# A helical minibinder against a hemerythrin domain

The starting design was an 88-residue minibinder that laid its fifth helix across a helical face of its target, a hemerythrin domain-containing protein from Kineosporiaceae. All structures and binding effects described here were computed, not measured.

Target sequence: MTNPRGDGLRSVAEQSEEERGGPGSILSRQSRDHADLDALMRAHDAETDPDARGRVLAELAERALRHAFAEETVLFPAYRTHLPEHGEELTRHIEGDHQQVNELLEQLQDADPRSAGYDELVHRAFEVIRHDAHDEEDDLLPRLQRAASAEELRAIGAAW

Starting binder: MSEETLELVLAFLESVPSEYLDEAKEVMREDGVPDDLIPELLESIAELIVGPSPEAVFNMLSTFNMDDPKNEIKYIRIFFKVKKILLQ

The binder's Leu48, Val57, Met60, Ile76, Phe79 and Phe80 gathered around target Phe69. Beside this nonpolar patch, binder Glu72 paired with target Arg66, while binder Lys81, Lys83 and Lys84 met a row of target glutamates. Each step modified the best design so far, called the template.

## The amino terminus and the polar side of helix 5

The first step changed binder Met1, which had no lasting contact with the target, to Pro. Predicted affinity increased, and this became the template. The proline made no lasting contact either, so the interface offered no explanation.

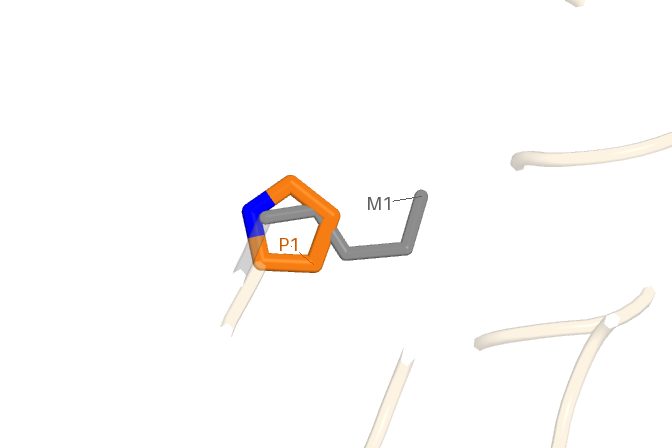
Met1 to Pro, with no target residue near enough to draw; close-ups show old side chains in gray, new ones in orange and target residues in blue. Only one of the repeated predictions is pictured each time, with dashes for its possible hydrogen bonds; the text counts only contacts that most of the models share.

Step 2 combined Glu72 to Thr, Arg77 to Gln and Lys81 to Trp. On the target, the glutamate had paired with Arg66, the arginine had reached Leu65, Asn102, Glu106 and Gln109, and the lysine had paired with Glu106. The variant scored about level with the template and was set aside. The new residues hydrogen-bonded to target Arg66, Asn102 and Glu106 respectively, perhaps compensating for the lost salt bridges.

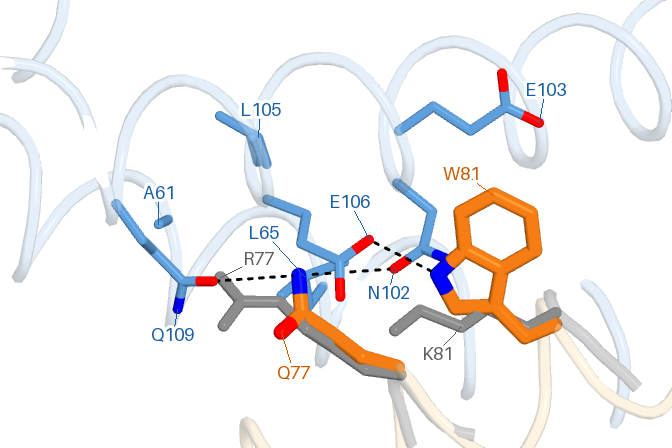
Arg77 to Gln and Lys81 to Trp, near target Leu65, Asn102, Glu103 and Glu106.

Next came Lys83 to Met, at a residue that had bridged the target's Glu72 and Glu95. This design was predicted to bind worse and was dropped. Methionine leaned against target Gln99, probably a poor exchange for a positive charge between carboxylates.

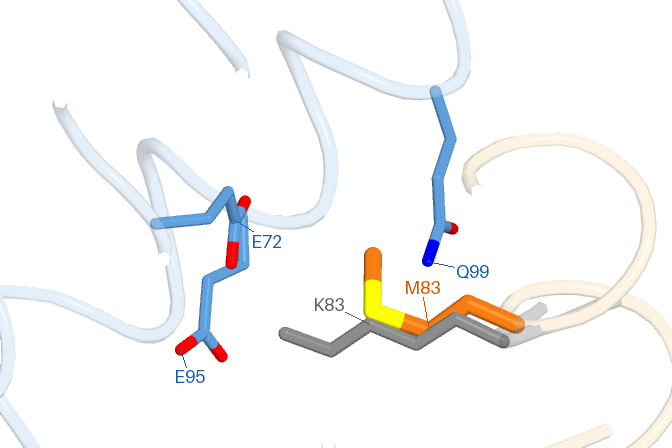
Lys83 to Met, with target Glu72, Glu95 and Gln99.

## Around target Phe69 and Leu65

Step 4 paired Leu48 to Ile with Ile76 to Phe. The leucine had rested on target Phe69 and Thr73, the isoleucine on target Leu65, Arg66 and Phe69. The pair came out behind in the prediction and was not kept. Binder Phe76 retained the same partners, while Ile48 no longer reached target Thr73. Both remained nonpolar, which suggested a problem of shape at one or both sites.

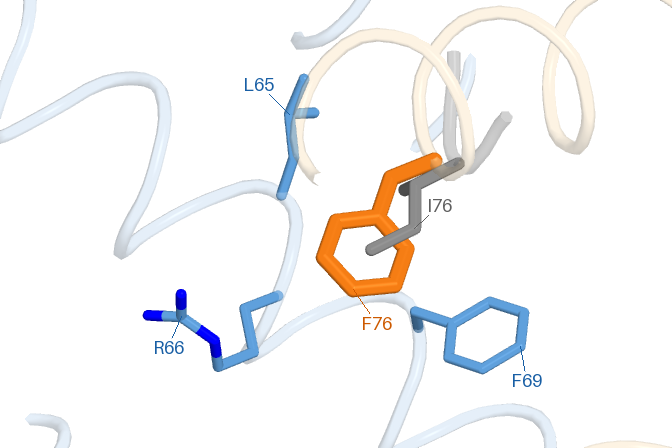
Ile76 to Phe, against target Leu65, Arg66 and Phe69.

In step 5, Glu72 to Gln replaced the partner of target Arg66, and Arg77 to Gln replaced the residue spanning target Leu65, Asn102, Glu106 and Gln109. Predicted affinity hardly moved, and the template stood. Gln72 hydrogen-bonded to target Arg66, and Gln77 to target Asn102 and Gln109, so neutral amides seemed adequate here.

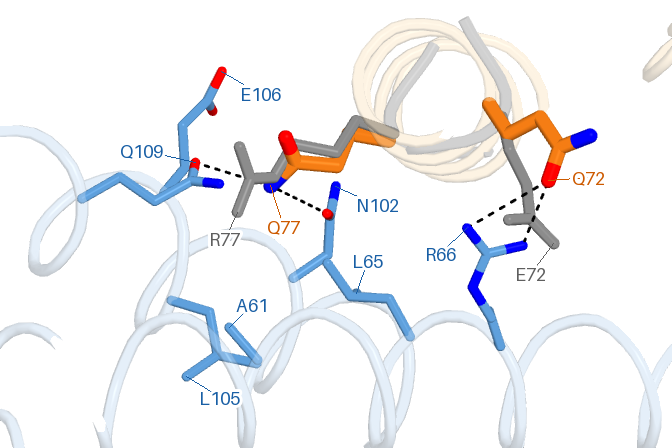
Arg77 to Gln and Glu72 to Gln, with target Leu65, Arg66, Asn102 and Gln109.

Step 6 made the changes Leu48 to Tyr, Ile76 to Gln and Phe79 to Asn, all at residues touching target Phe69. The result scored far below the template and was discarded. Tyr48 traded that ring for a hydrogen bond to target Glu72, Gln76 lost target Leu65 and Arg66, and Asn79 only grazed the ring. Stripping its nonpolar cover was the likely cause, though no single change could be blamed.

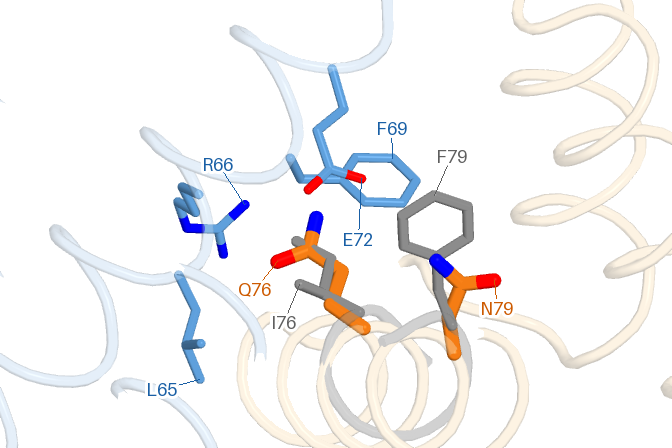
Ile76 to Gln and Phe79 to Asn, with target Leu65, Arg66, Phe69 and Glu72.

## The loop contact and the rim at target Arg66

Binder Pro52 sat in a loop against target Thr73 and Pro77, and step 7 changed it to Asp. The prediction was essentially unchanged, so proline stayed. Aspartate kept target Pro77, lost Thr73 and formed a salt bridge with target Arg80. The new ion pair may simply have offset the lost packing.

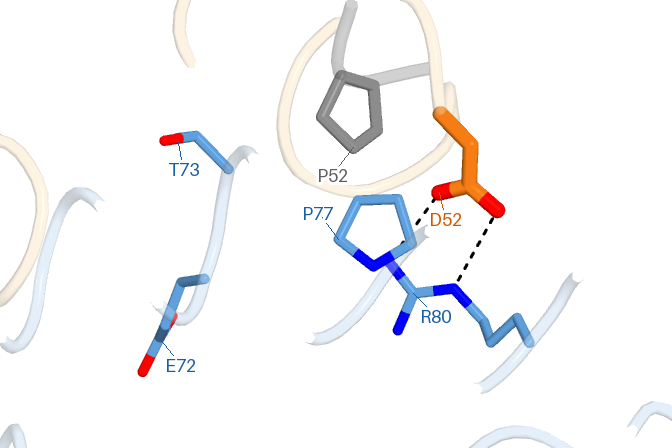
Pro52 to Asp, with target Thr73, Pro77 and Arg80.

Step 8 changed Ile73, which lay against target Glu62 and Arg66, to Ser. It scored about even with the template and was not adopted. Serine hydrogen-bonded to target Glu62, and binder Arg77 also paired with that glutamate, while binder Glu72 lost its salt bridge. This edge apparently allowed alternative polar arrangements.

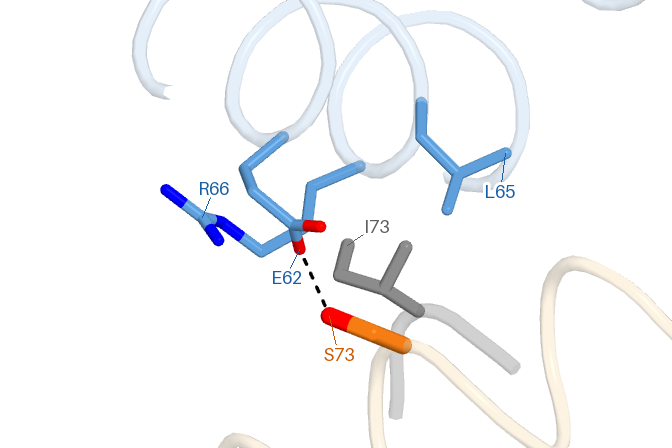
Ile73 to Ser, with target Glu62, Leu65 and Arg66.

Binder Glu72 to Lys followed, reversing the charge that paired with target Arg66. Predicted affinity decreased sharply, and glutamate was retained. The lysine paired with target Glu62 and the whole binder shifted, taking its Pro52 away from target Thr73 and Pro77. Repulsion from the arginine and attraction to the glutamate plausibly drove the move.

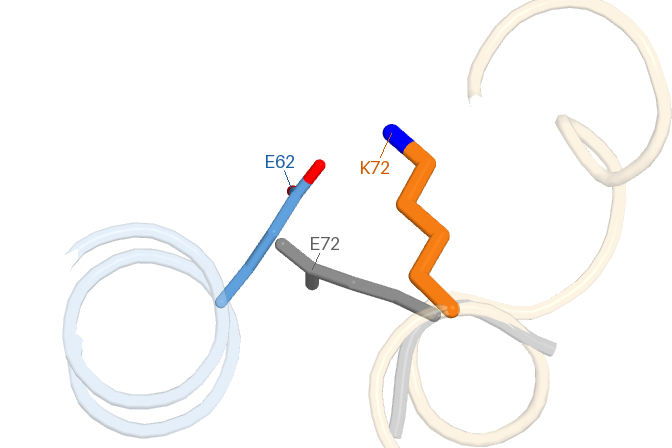
Glu72 to Lys, with target Glu62 and the old binder superimposed on the new pose.

Step 10 changed the same partner of target Arg66, binder Glu72, to Asn. It came out roughly level in the prediction, leaving the template as it was. Asparagine still lay against the arginine. As with threonine and glutamine, the salt bridge itself appeared dispensable.

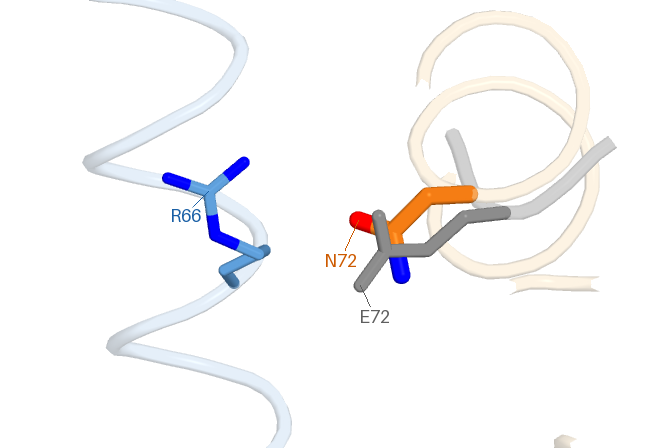
Glu72 to Asn, beside target Arg66.

## Along helix 5, and a site on helix 1

Step 11 joined Phe79 to Met with Lys83 to Arg. The phenylalanine had touched target Phe69, and the lysine had bridged target Glu72 and Glu95. The variant scored below the template and was dropped. Met79 still met the ring, while Arg83 kept target Glu72 but exchanged Glu95 for a hydrogen bond to target Gln99. Either the missing aromatic ring or the altered charge pairing could have been responsible.

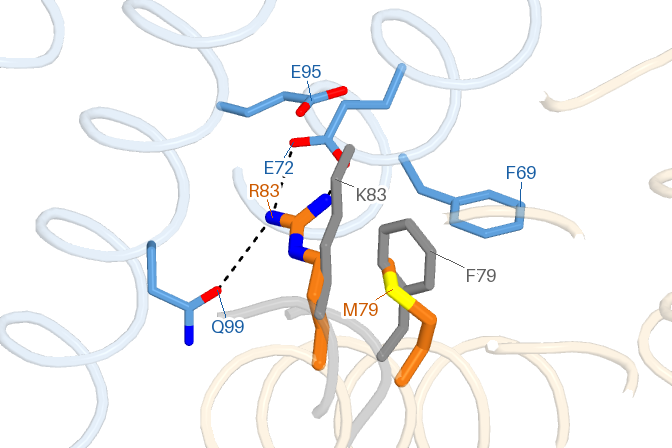
Lys83 to Arg and Phe79 to Met, with target Phe69, Glu72, Glu95 and Gln99.

In step 12, Leu10 to Arg accompanied Arg77 to Gln. Leu10, on helix 1, had no persistent target contact; Arg77 touched target Leu65, Asn102, Glu106 and Gln109. This design was predicted to bind better, and both changes entered the template. Gln77 hydrogen-bonded to target Asn102 and Gln109, binder Lys81 settled against target Glu106, and Arg10 found no stable partner. Gln77 had brought no gain in earlier combinations, which hinted at a role for Arg10, but neither change was tested alone.

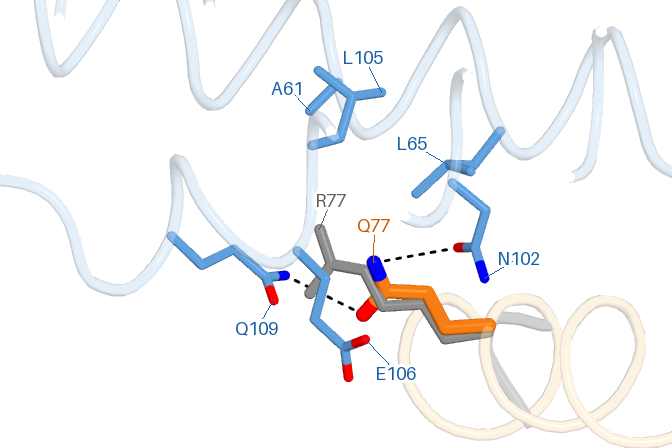
Arg77 to Gln, with target Leu65, Asn102, Glu106 and Gln109.

Step 13 changed Lys81, the salt-bridge partner of target Glu106, to Glu. Predicted affinity decreased, so lysine stayed. The new carboxylate sat close to that of target Glu106. Since uncharged tryptophan had been tolerated here in combination, repulsion seemed a likelier cause than the lost bridge alone.

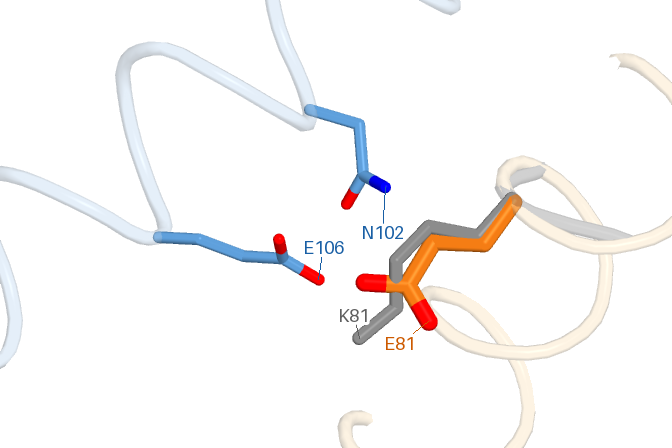
Lys81 to Glu, with target Asn102 and Glu106.

Binder Glu72, still paired with target Arg66, was then changed to Trp. The design came out far behind in the prediction and was discarded. Tryptophan lay against the arginine, but binder Leu48 lost target Thr73 and binder Gln77 lost a hydrogen bond to target Asn102. Smaller neutral residues had been tolerated, so the indole's bulk probably disturbed the wider fit.

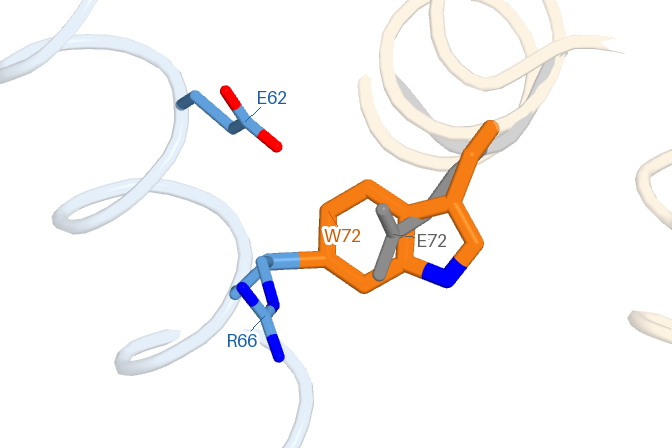
Glu72 to Trp, with target Glu62 and Arg66.

Step 15 combined Phe79 to Met, Lys81 to His and Lys84 to Arg. Their target partners had been, respectively, Phe69, Glu106, and Gln99 with Glu103. The variant was predicted to bind much worse and was not kept. His81 made a hydrogen bond in place of the salt bridge, and Met79 and Arg84 kept their partners, but binder Leu48 and Phe80 came away from target Phe69. That loosening may have explained the drop. Met79 had now appeared in two losing designs, though never alone.

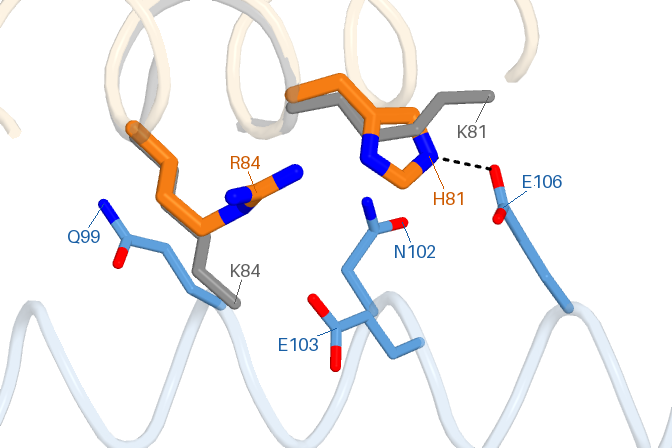
Lys81 to His and Lys84 to Arg, with target Gln99, Glu103 and Glu106.

## The helices flanking helix 5

Step 16 introduced Phe58 to Ala and Leu61 to Tyr on helix 4, with Pro69 to Gly on helix 5. None of these binder residues had consistently touched the target. The design scored above the template and replaced it. Tyr61 just brushed target Phe69, and binder Ile73 exchanged target Leu65 for Arg66. Such small differences did not explain the gain or assign it to any one change.

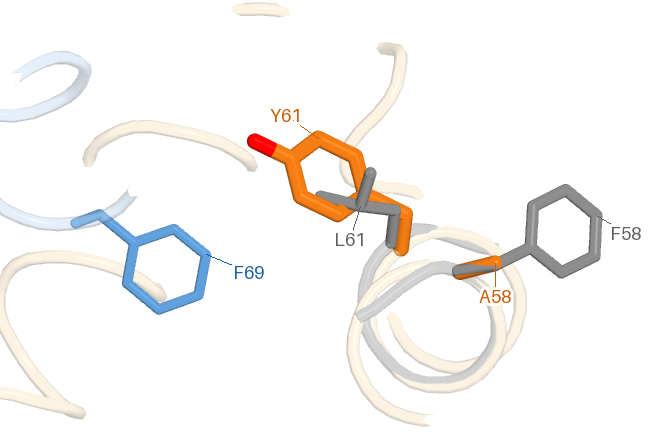
Leu61 to Tyr and Phe58 to Ala, with target Phe69.

Step 17 brought together Asp31 to Asn, Leu48 to Lys and Gln77 to Glu. The aspartate had sat near the like-charged target Glu106, the leucine on target Phe69 and Thr73, and the glutamine against target Leu65, Asn102 and Gln109. Predicted affinity decreased steeply, and the template was retained. The binder shifted, Asn31 had no lasting partner, and Glu77 kept only target Leu65. Lys48 held the leucine's contacts but brought a charge to the nonpolar patch. That charge and the lost hydrogen bonds may have outweighed any relief from repulsion.

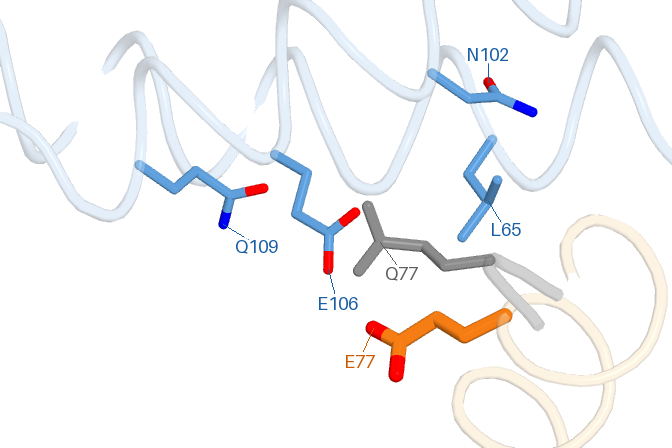
Gln77 to Glu, with target Leu65, Asn102, Glu106 and Gln109.

## The whole interface

The best design was that of step 16, carrying Met1 to Pro, Leu10 to Arg, Phe58 to Ala, Leu61 to Tyr, Pro69 to Gly and Arg77 to Gln. It was predicted to bind far better than the start, with a confidently modelled interface. Of those changes, only Gln77 made substantial target contact, so much of the gain remained unexplained.

Final binder: PSEETLELVRAFLESVPSEYLDEAKEVMREDGVPDDLIPELLESIAELIVGPSPEAVANMYSTFNMDDGKNEIKYIQIFFKVKKILLQ

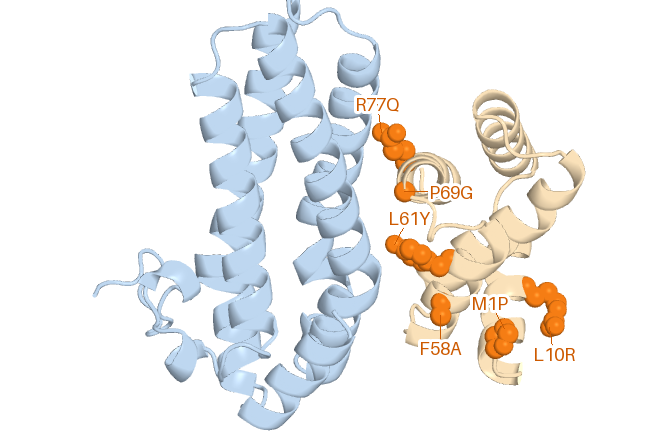
The final complex, with the target pale blue, the binder pale orange and side chains that differ from the start as orange spheres.

The predictions favored a nonpolar center around target Phe69 and Leu65, supplied by binder Leu48, Ile76, Phe79 and the widely engaged Phe80, which was never varied. Toward the target's glutamates they favored lysine at binder positions 81 and 83, with Lys84 alongside. Glutamine at binder position 77 suited target Asn102 and Gln109. Binder position 72 accepted glutamate or a modest neutral polar residue, while positions 52 and 73 tolerated aspartate and serine.

They disfavored lysine or tryptophan at binder position 72, an acid at 81 and loss of the charge at 83. On the evidence of combined changes only, they also argued against an acid at binder position 77 and against reshaping the cluster around target Phe69 or making it polar.